Interviewer: Which surface of the target does this nanobody cover?

Designer: A mostly helical face, with neighbouring loops and strands, of a ribosomal protein S18 acetylase RimI-like enzyme from Intrasporangiaceae. Every structure and every shift in binding here is a computed prediction, unconfirmed by measurement.

Interviewer: The target sequence is: MSRPQVLVRRIDSSQTPSLAPLWLAQRVESGTSAEAAERALSEGTLEQALARPEVVAFLATTDAGEAVGYAVLTDTTGAVFSDAPSVGLDQLFVATAWRRHGVARHLLSAAATYADRSGAEQIVGHVPAGQRDANRFFARLGFTPTTVRRVTTPAALQRRLAAATSGAVSRAPLGSLEQVLLRRRSARGRALREAAGAR

The starting nanobody is: EVQLVESGGGLVQAGGSLRLSCAASGFTVSKYLMGWYRQAPGKQRVVVASIVKKGLTLYPDSVKGRFTISRDNAKNTVYLQMNSLKPEDTAVYYCAKSEVSVNIVGYHWGQGTQVTVSS

The two are predicted to dock like this:
Amino acid sequence: MSRPQVLVRRIDSSQTPSLAPLWLAQRVESGTSAEAAERALSEGTLEQALARPEVVAFLATTDAGEAVGYAVLTDTTGAVFSDAPSVGLDQLFVATAWRRHGVARHLLSAAATYADRSGAEQIVGHVPAGQRDANRFFARLGFTPTTVRRVTTPAALQRRLAAATSGAVSRAPLGSLEQVLLRRRSARGRALREAAGAR
Amino acid sequence: EVQLVESGGGLVQAGGSLRLSCAASGFTVSKYLMGWYRQAPGKQRVVVASIVKKGLTLYPDSVKGRFTISRDNAKNTVYLQMNSLKPEDTAVYYCAKSEVSVNIVGYHWGQGTQVTVSS
């Protein structure tokens, strides 16, 4: 059959119901129960996120108004702690039945247009290392790896720091890490770079 | 066979009220995300009310406080109560069934009912 026509529009918190079906689908796909996702929606979590001034959301719909995909960006071009003006791609979701129909490319085109007009020097994506098809897709679009995202919990970090003060867990000075981070800031406009967004 | 039949549209003066009905067959309305959408001439079809499986209702700011979606599971019917109607509410109103699952977002539409709000 012919390729379906997809329209991409920027949306805000006043249009939260337009995004809700896809956001619920995304939450369930990521492992959240449907009940927990609906509860978070009822608590206004999505509406509040869309109301943040740095959050930019794009919705892909068919001519009939069916929501088929979305992208969520964080605009950090005005952030004072960044070396380079950037836009983070926090989420890119396409409904399973609509994958391989060019929806992701339409959403990324809208993101690129926004980033360019905002003066961003880069678009920062988060792609899990184990998702080979996704990594290949973004690599073909010119996304290159720059940093390794490392995570811990506040409780785990606190425990490790407490062990370090009570014993010699590591002799490597934190200053050498700070030196590396400061050299990156000096070379690239003085930003401590953190990987964008949650998946 | 999934069918959605809208009714209750018509001509009404600004400030008036209408109640739309969506009679569903071929599925149980309480098992799906149900919604009311509207389409003004030359405009994209947009959602004006949603009700999720557990009964949470959602509205865009343009109609919040004026429109109320509800359902009657015994009649397998979804309603849209529209109060304080404005000329900008003039549109064809559609009922929609959305399948929101891990792998599929699919839509089924009714044929629509015209709502015209005169000043």

Numbering runs sequentially along each chain, without an antibody scheme. How does L33V/Y59W, in CDR1 and CDR2, fare?

Designer: It is far inferior to the start by the score. Binder L33 rests on target P21, while Y59 only grazes target P17. Shortening the leucine may remove useful packing, but the variant has no reliable pose, and either change could be responsible.

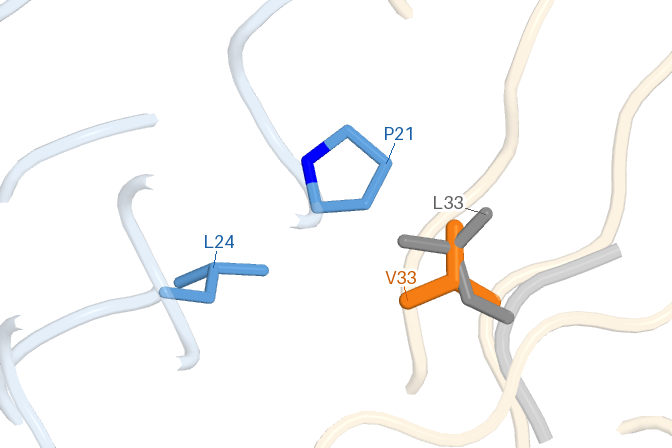
L33V near target P21 and L24, with the old side chain gray, the new one orange and target residues blue. In every panel, a dashed line is a polar contact in that particular model; the text follows the consensus of the predictions, so the two can differ.

Interviewer: What about S50R in CDR2?

Designer: By the score it is inferior, so the start remains the incumbent. The small serine lies just within reach of target P17. Arginine may be too bulky there, though the complex is too uncertain to tell.

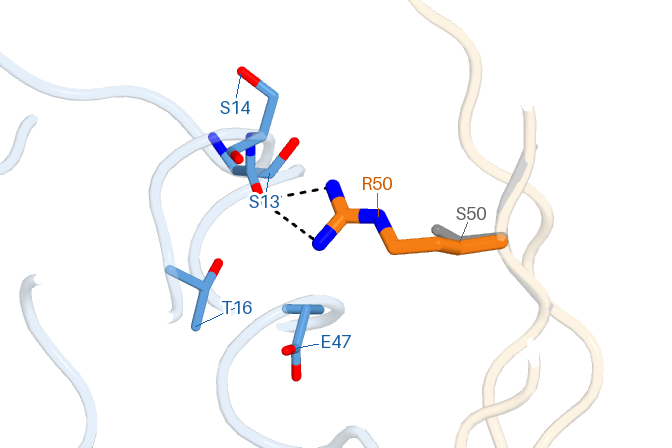
S50R near target S13, S14, T16 and E47, with the old binder overlaid on the new pose.

Interviewer: And I104Y in CDR3?

Designer: That variant is superior by the score and becomes the incumbent. Neither residue holds a steady contact with the target. Elsewhere, binder V100 loses its packing on target L24, and N103 its backbone hydrogen bond to target T96, so the contacts don't explain the gain.

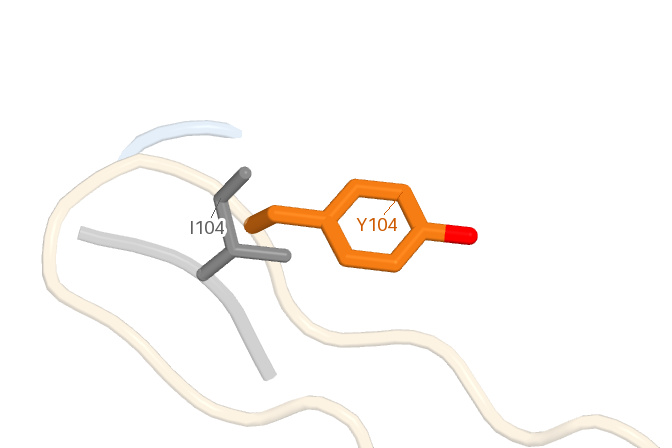
I104Y, with no target residue near enough to draw.

Interviewer: What does Y107W do, further along CDR3?

Designer: It leaves the design far inferior by the score. The tyrosine lies against target E66, and with tryptophan the binder cannot be placed confidently. The larger ring may fit poorly in this version of the loop.

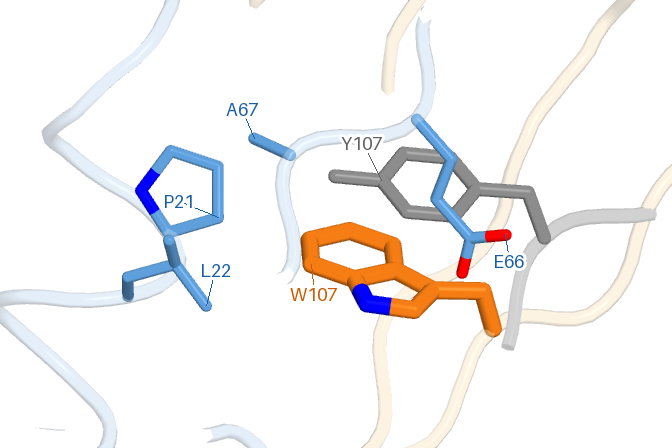
Y107W beside target P21, L22, E66 and A67.

Interviewer: How about V102Q in the same loop?

Designer: The score is about level, and the incumbent stays. Valine packs against target E29 and makes a backbone hydrogen bond to T96, whereas glutamine only brushes target V28 and E29. Contacts gained elsewhere may compensate, including binder K53 with target E38 and binder V100 with target L24.

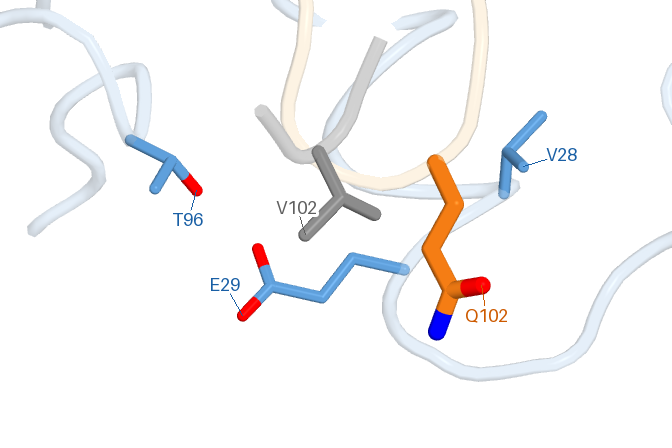
V102Q beside target V28, E29 and T96.

Interviewer: And next door, N103G?

Designer: Far superior by the score, and it is carried forward. Asparagine hardly reaches target T96 and A97, but glycine hydrogen-bonds backbone to backbone with target A25 and T96. Binder V100, V102 and V105 also gain packing on target L24, V28 and P21 respectively, although binder K54 loses a backbone bond to target E38. Lacking a side chain, glycine probably lets the loop settle closer.

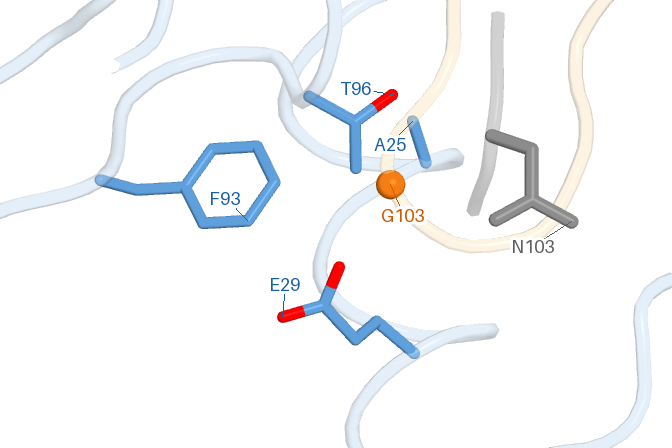
N103G near target A25, E29, F93 and T96, with the old binder overlaid on the new pose.

Interviewer: What happens with V100M, also in CDR3?

Designer: The result is far inferior by the score. Valine sits across target P21, L24 and A25, while methionine keeps only P21. Binder G103 trades its bond with target A25 for one with E29, suggesting that the longer side chain displaces the loop.

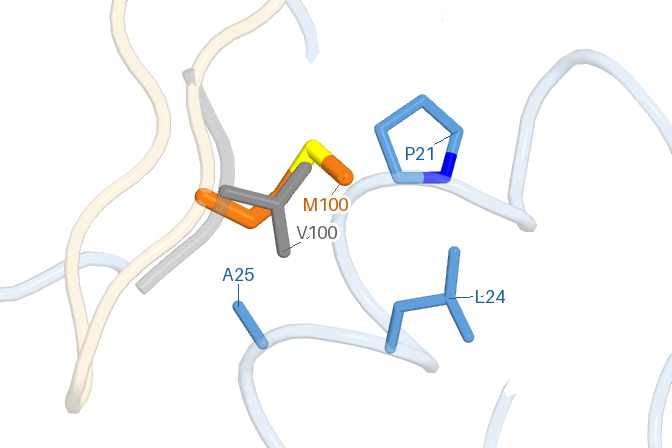
V100M against target P21, L24 and A25.

Interviewer: And L56I/V100P, spanning CDR2 and CDR3?

Designer: This pair is far inferior by the score too. Binder L56 covers target L41 and S42, but isoleucine reaches only S42. Proline keeps the valine's packing partners, yet binder G103 again loses its bond to target A25. Either weaker hydrophobic packing or a constrained backbone could account for it.

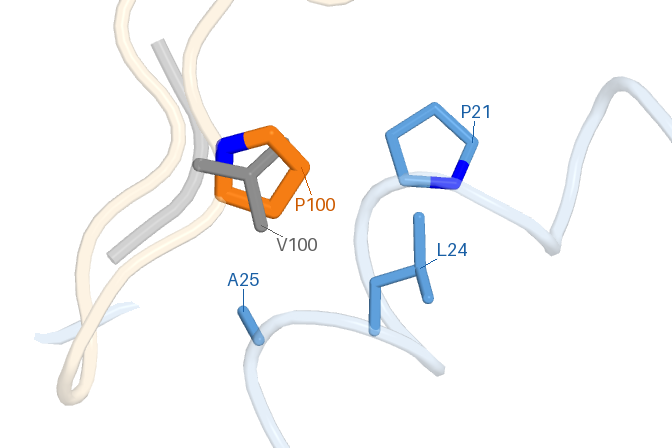
V100P against target P21, L24 and A25.

Interviewer: How does K54S/Y107W compare, in those same loops?

Designer: It roughly ties the incumbent and isn't kept. Lysine skims target E35 and E38, while serine makes a backbone hydrogen bond to E38. Tryptophan packs against target P21 and E66 but lacks the tyrosine's bond to the target A67 backbone. The serine, or the glycine now at binder position 103, may be why tryptophan is tolerated this time.

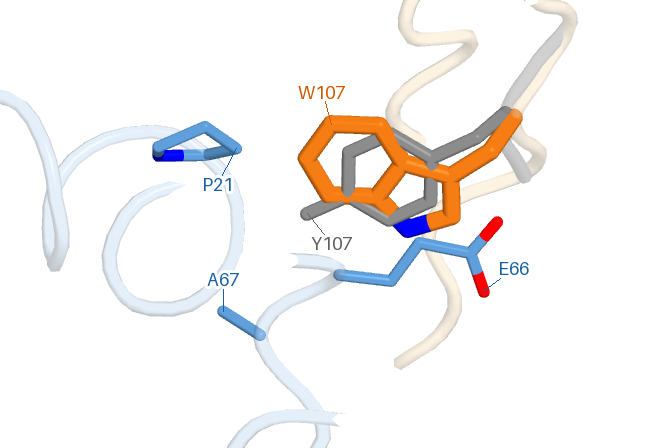
Y107W beside target P21, E66 and A67.

Interviewer: What of V52F/V102S, again in CDR2 and CDR3?

Designer: The score rates it superior, making it the new incumbent. Binder V52 touches target E38, whereas phenylalanine reaches target L24 and L41, a hydrophobic pair suited to an aromatic ring. Serine gives up most of binder V102's packing on target V28 and E29. The ring is a plausible contributor, but this variant doesn't separate the changes.

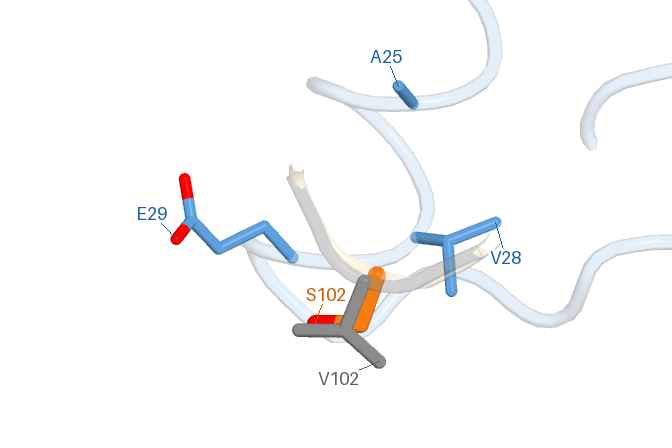
V102S near target A25, V28 and E29.

Interviewer: And Y59I in CDR2?

Designer: Essentially unchanged by the score, so tyrosine stays. Both side chains only graze target P17, although binder P60 now packs there. The position looks peripheral.

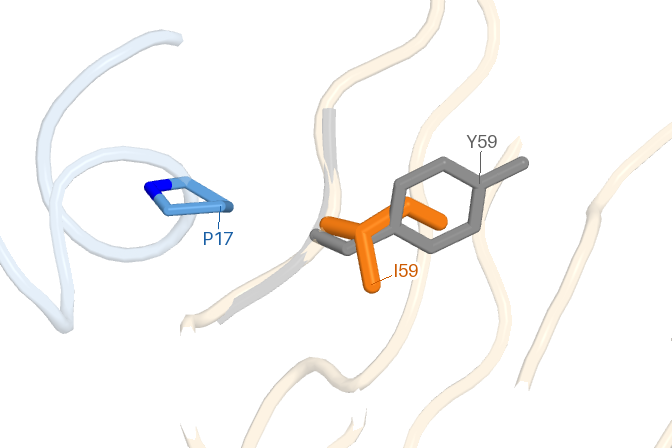
Y59I near target P17.

Interviewer: What comes of S102G/G103N in CDR3?

Designer: It is inferior by the score. Binder position 102 makes only glancing contact either way. Asparagine hydrogen-bonds to target T96 but loses the glycine's backbone pairing with target A25 and T96. That fits the earlier preference for glycine at 103, though S102G may contribute.

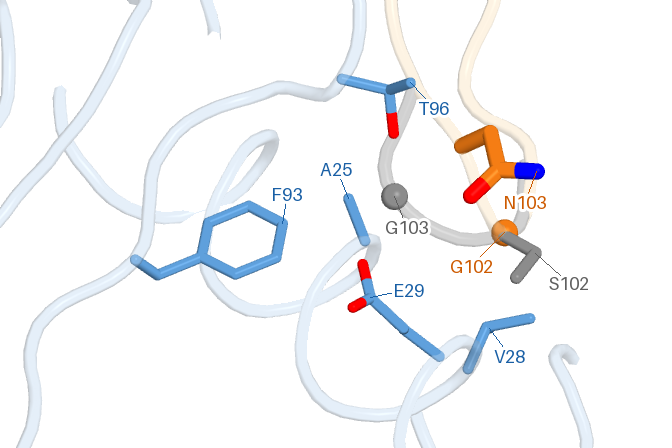
S102G/G103N near target A25, V28, E29, F93 and T96.

Interviewer: And F52Q in CDR2?

Designer: Glutamine is inferior by the score. It scarcely touches target L24 and L41, where the ring packs. This single change supports the inference that those leucines favor a large nonpolar partner.

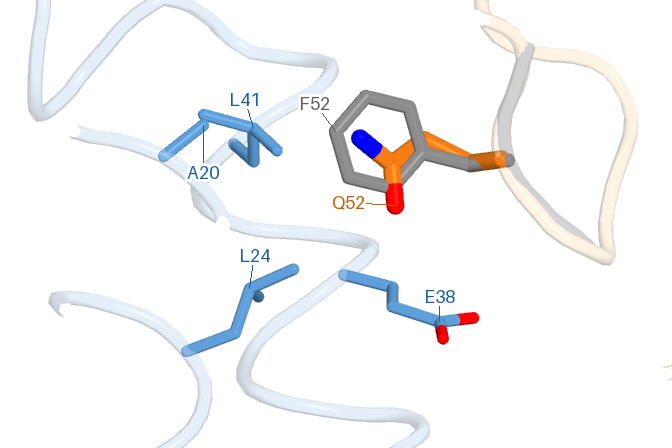
F52Q among target A20, L24, E38 and L41.

Interviewer: How does L58F/Y107E do, across CDR2 and CDR3?

Designer: By the score it is far inferior, and no dependable pose emerges. In the incumbent, L58 bridges target P17 and L41, and Y107 engages target E66 and A67. Phenylalanine may crowd its site and glutamate may repel E66, but neither effect is isolated.

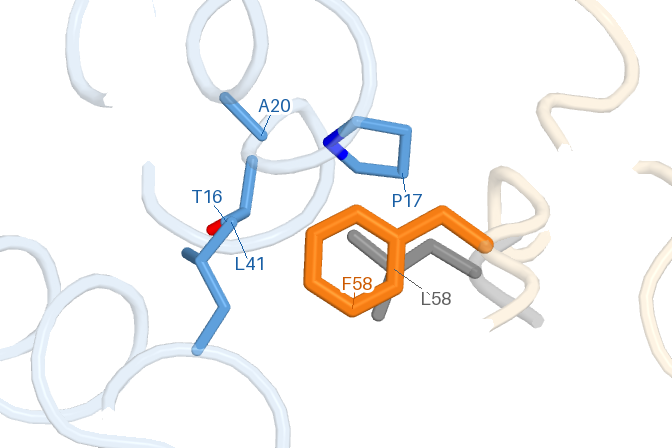
L58F among target T16, P17, A20 and L41.

Interviewer: What about Y107D alone?

Designer: That change is far inferior by the score. Aspartate makes no lasting contact, giving up both the packing on target E66 and the bond to the A67 backbone. Binder R45 and L58 also come away from target A64 and L41. A short acid probably cannot replace a ring beside a negatively charged glutamate.

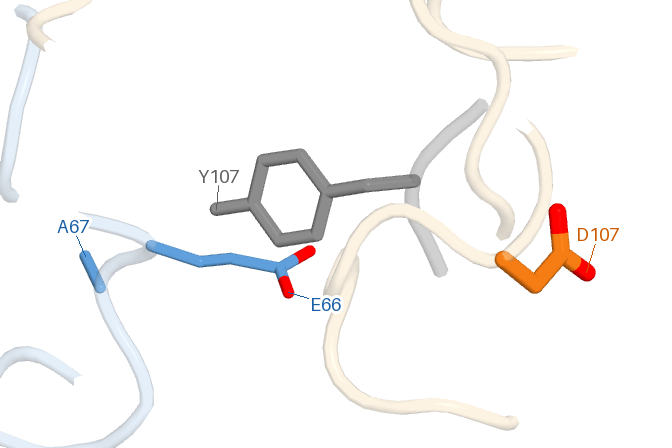
Y107D beside target E66 and A67.

Interviewer: And G103N/V105Y in CDR3?

Designer: It comes out inferior by the score, and the incumbent stands. Asparagine loses the glycine's bonds to target A25 and T96. Binder V105 covers target P21 and L22, while tyrosine shifts to L22 and A95. The lost backbone pairing is a likely cause, though the bulkier tyrosine may also matter.

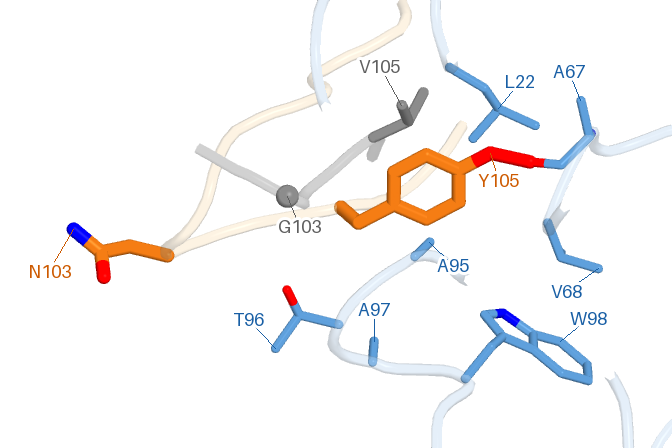
G103N/V105Y near target L22, A67, A95 and T96.

Interviewer: Which design is best overall?

Designer: The one carrying V52F/V102S/N103G/I104Y, which is far superior to the start by the score and has a confidently predicted interface.

Its sequence is: EVQLVESGGGLVQAGGSLRLSCAASGFTVSKYLMGWYRQAPGKQRVVVASIFKKGLTLYPDSVKGRFTISRDNAKNTVYLQMNSLKPEDTAVYYCAKSEVSSGYVGYHWGQGTQVTVSS

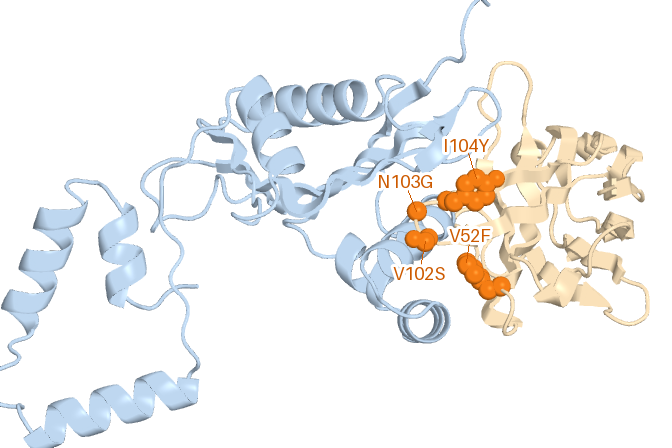
The whole final complex, with the target pale blue, the binder pale orange and side chains that differ from the start as orange spheres.

Interviewer: So what does this target want from a binder?

Designer: The predictions favor nonpolar cover for its helices. Binder F52, L56 and L58 surround target L41, while binder L33, V100 and V105 gather around target P21. In CDR3 they favor a compact valine at 100, glycine at 103 for backbone pairing with target A25 and T96, and tyrosine at 107 against target E66 and A67. Tyrosine at 104 helps for unclear reasons, and binder positions 59 and 102 appear more tolerant.

The framework adds contacts that no variant tests directly: binder Q44 and W109 hydrogen-bond to target T61 and E66 respectively, and binder K64 forms a salt bridge with target E47.

For predicted binding, avoid arginine at binder position 50, glutamine at 52, methionine at 100, asparagine at 103 and an acid at 107.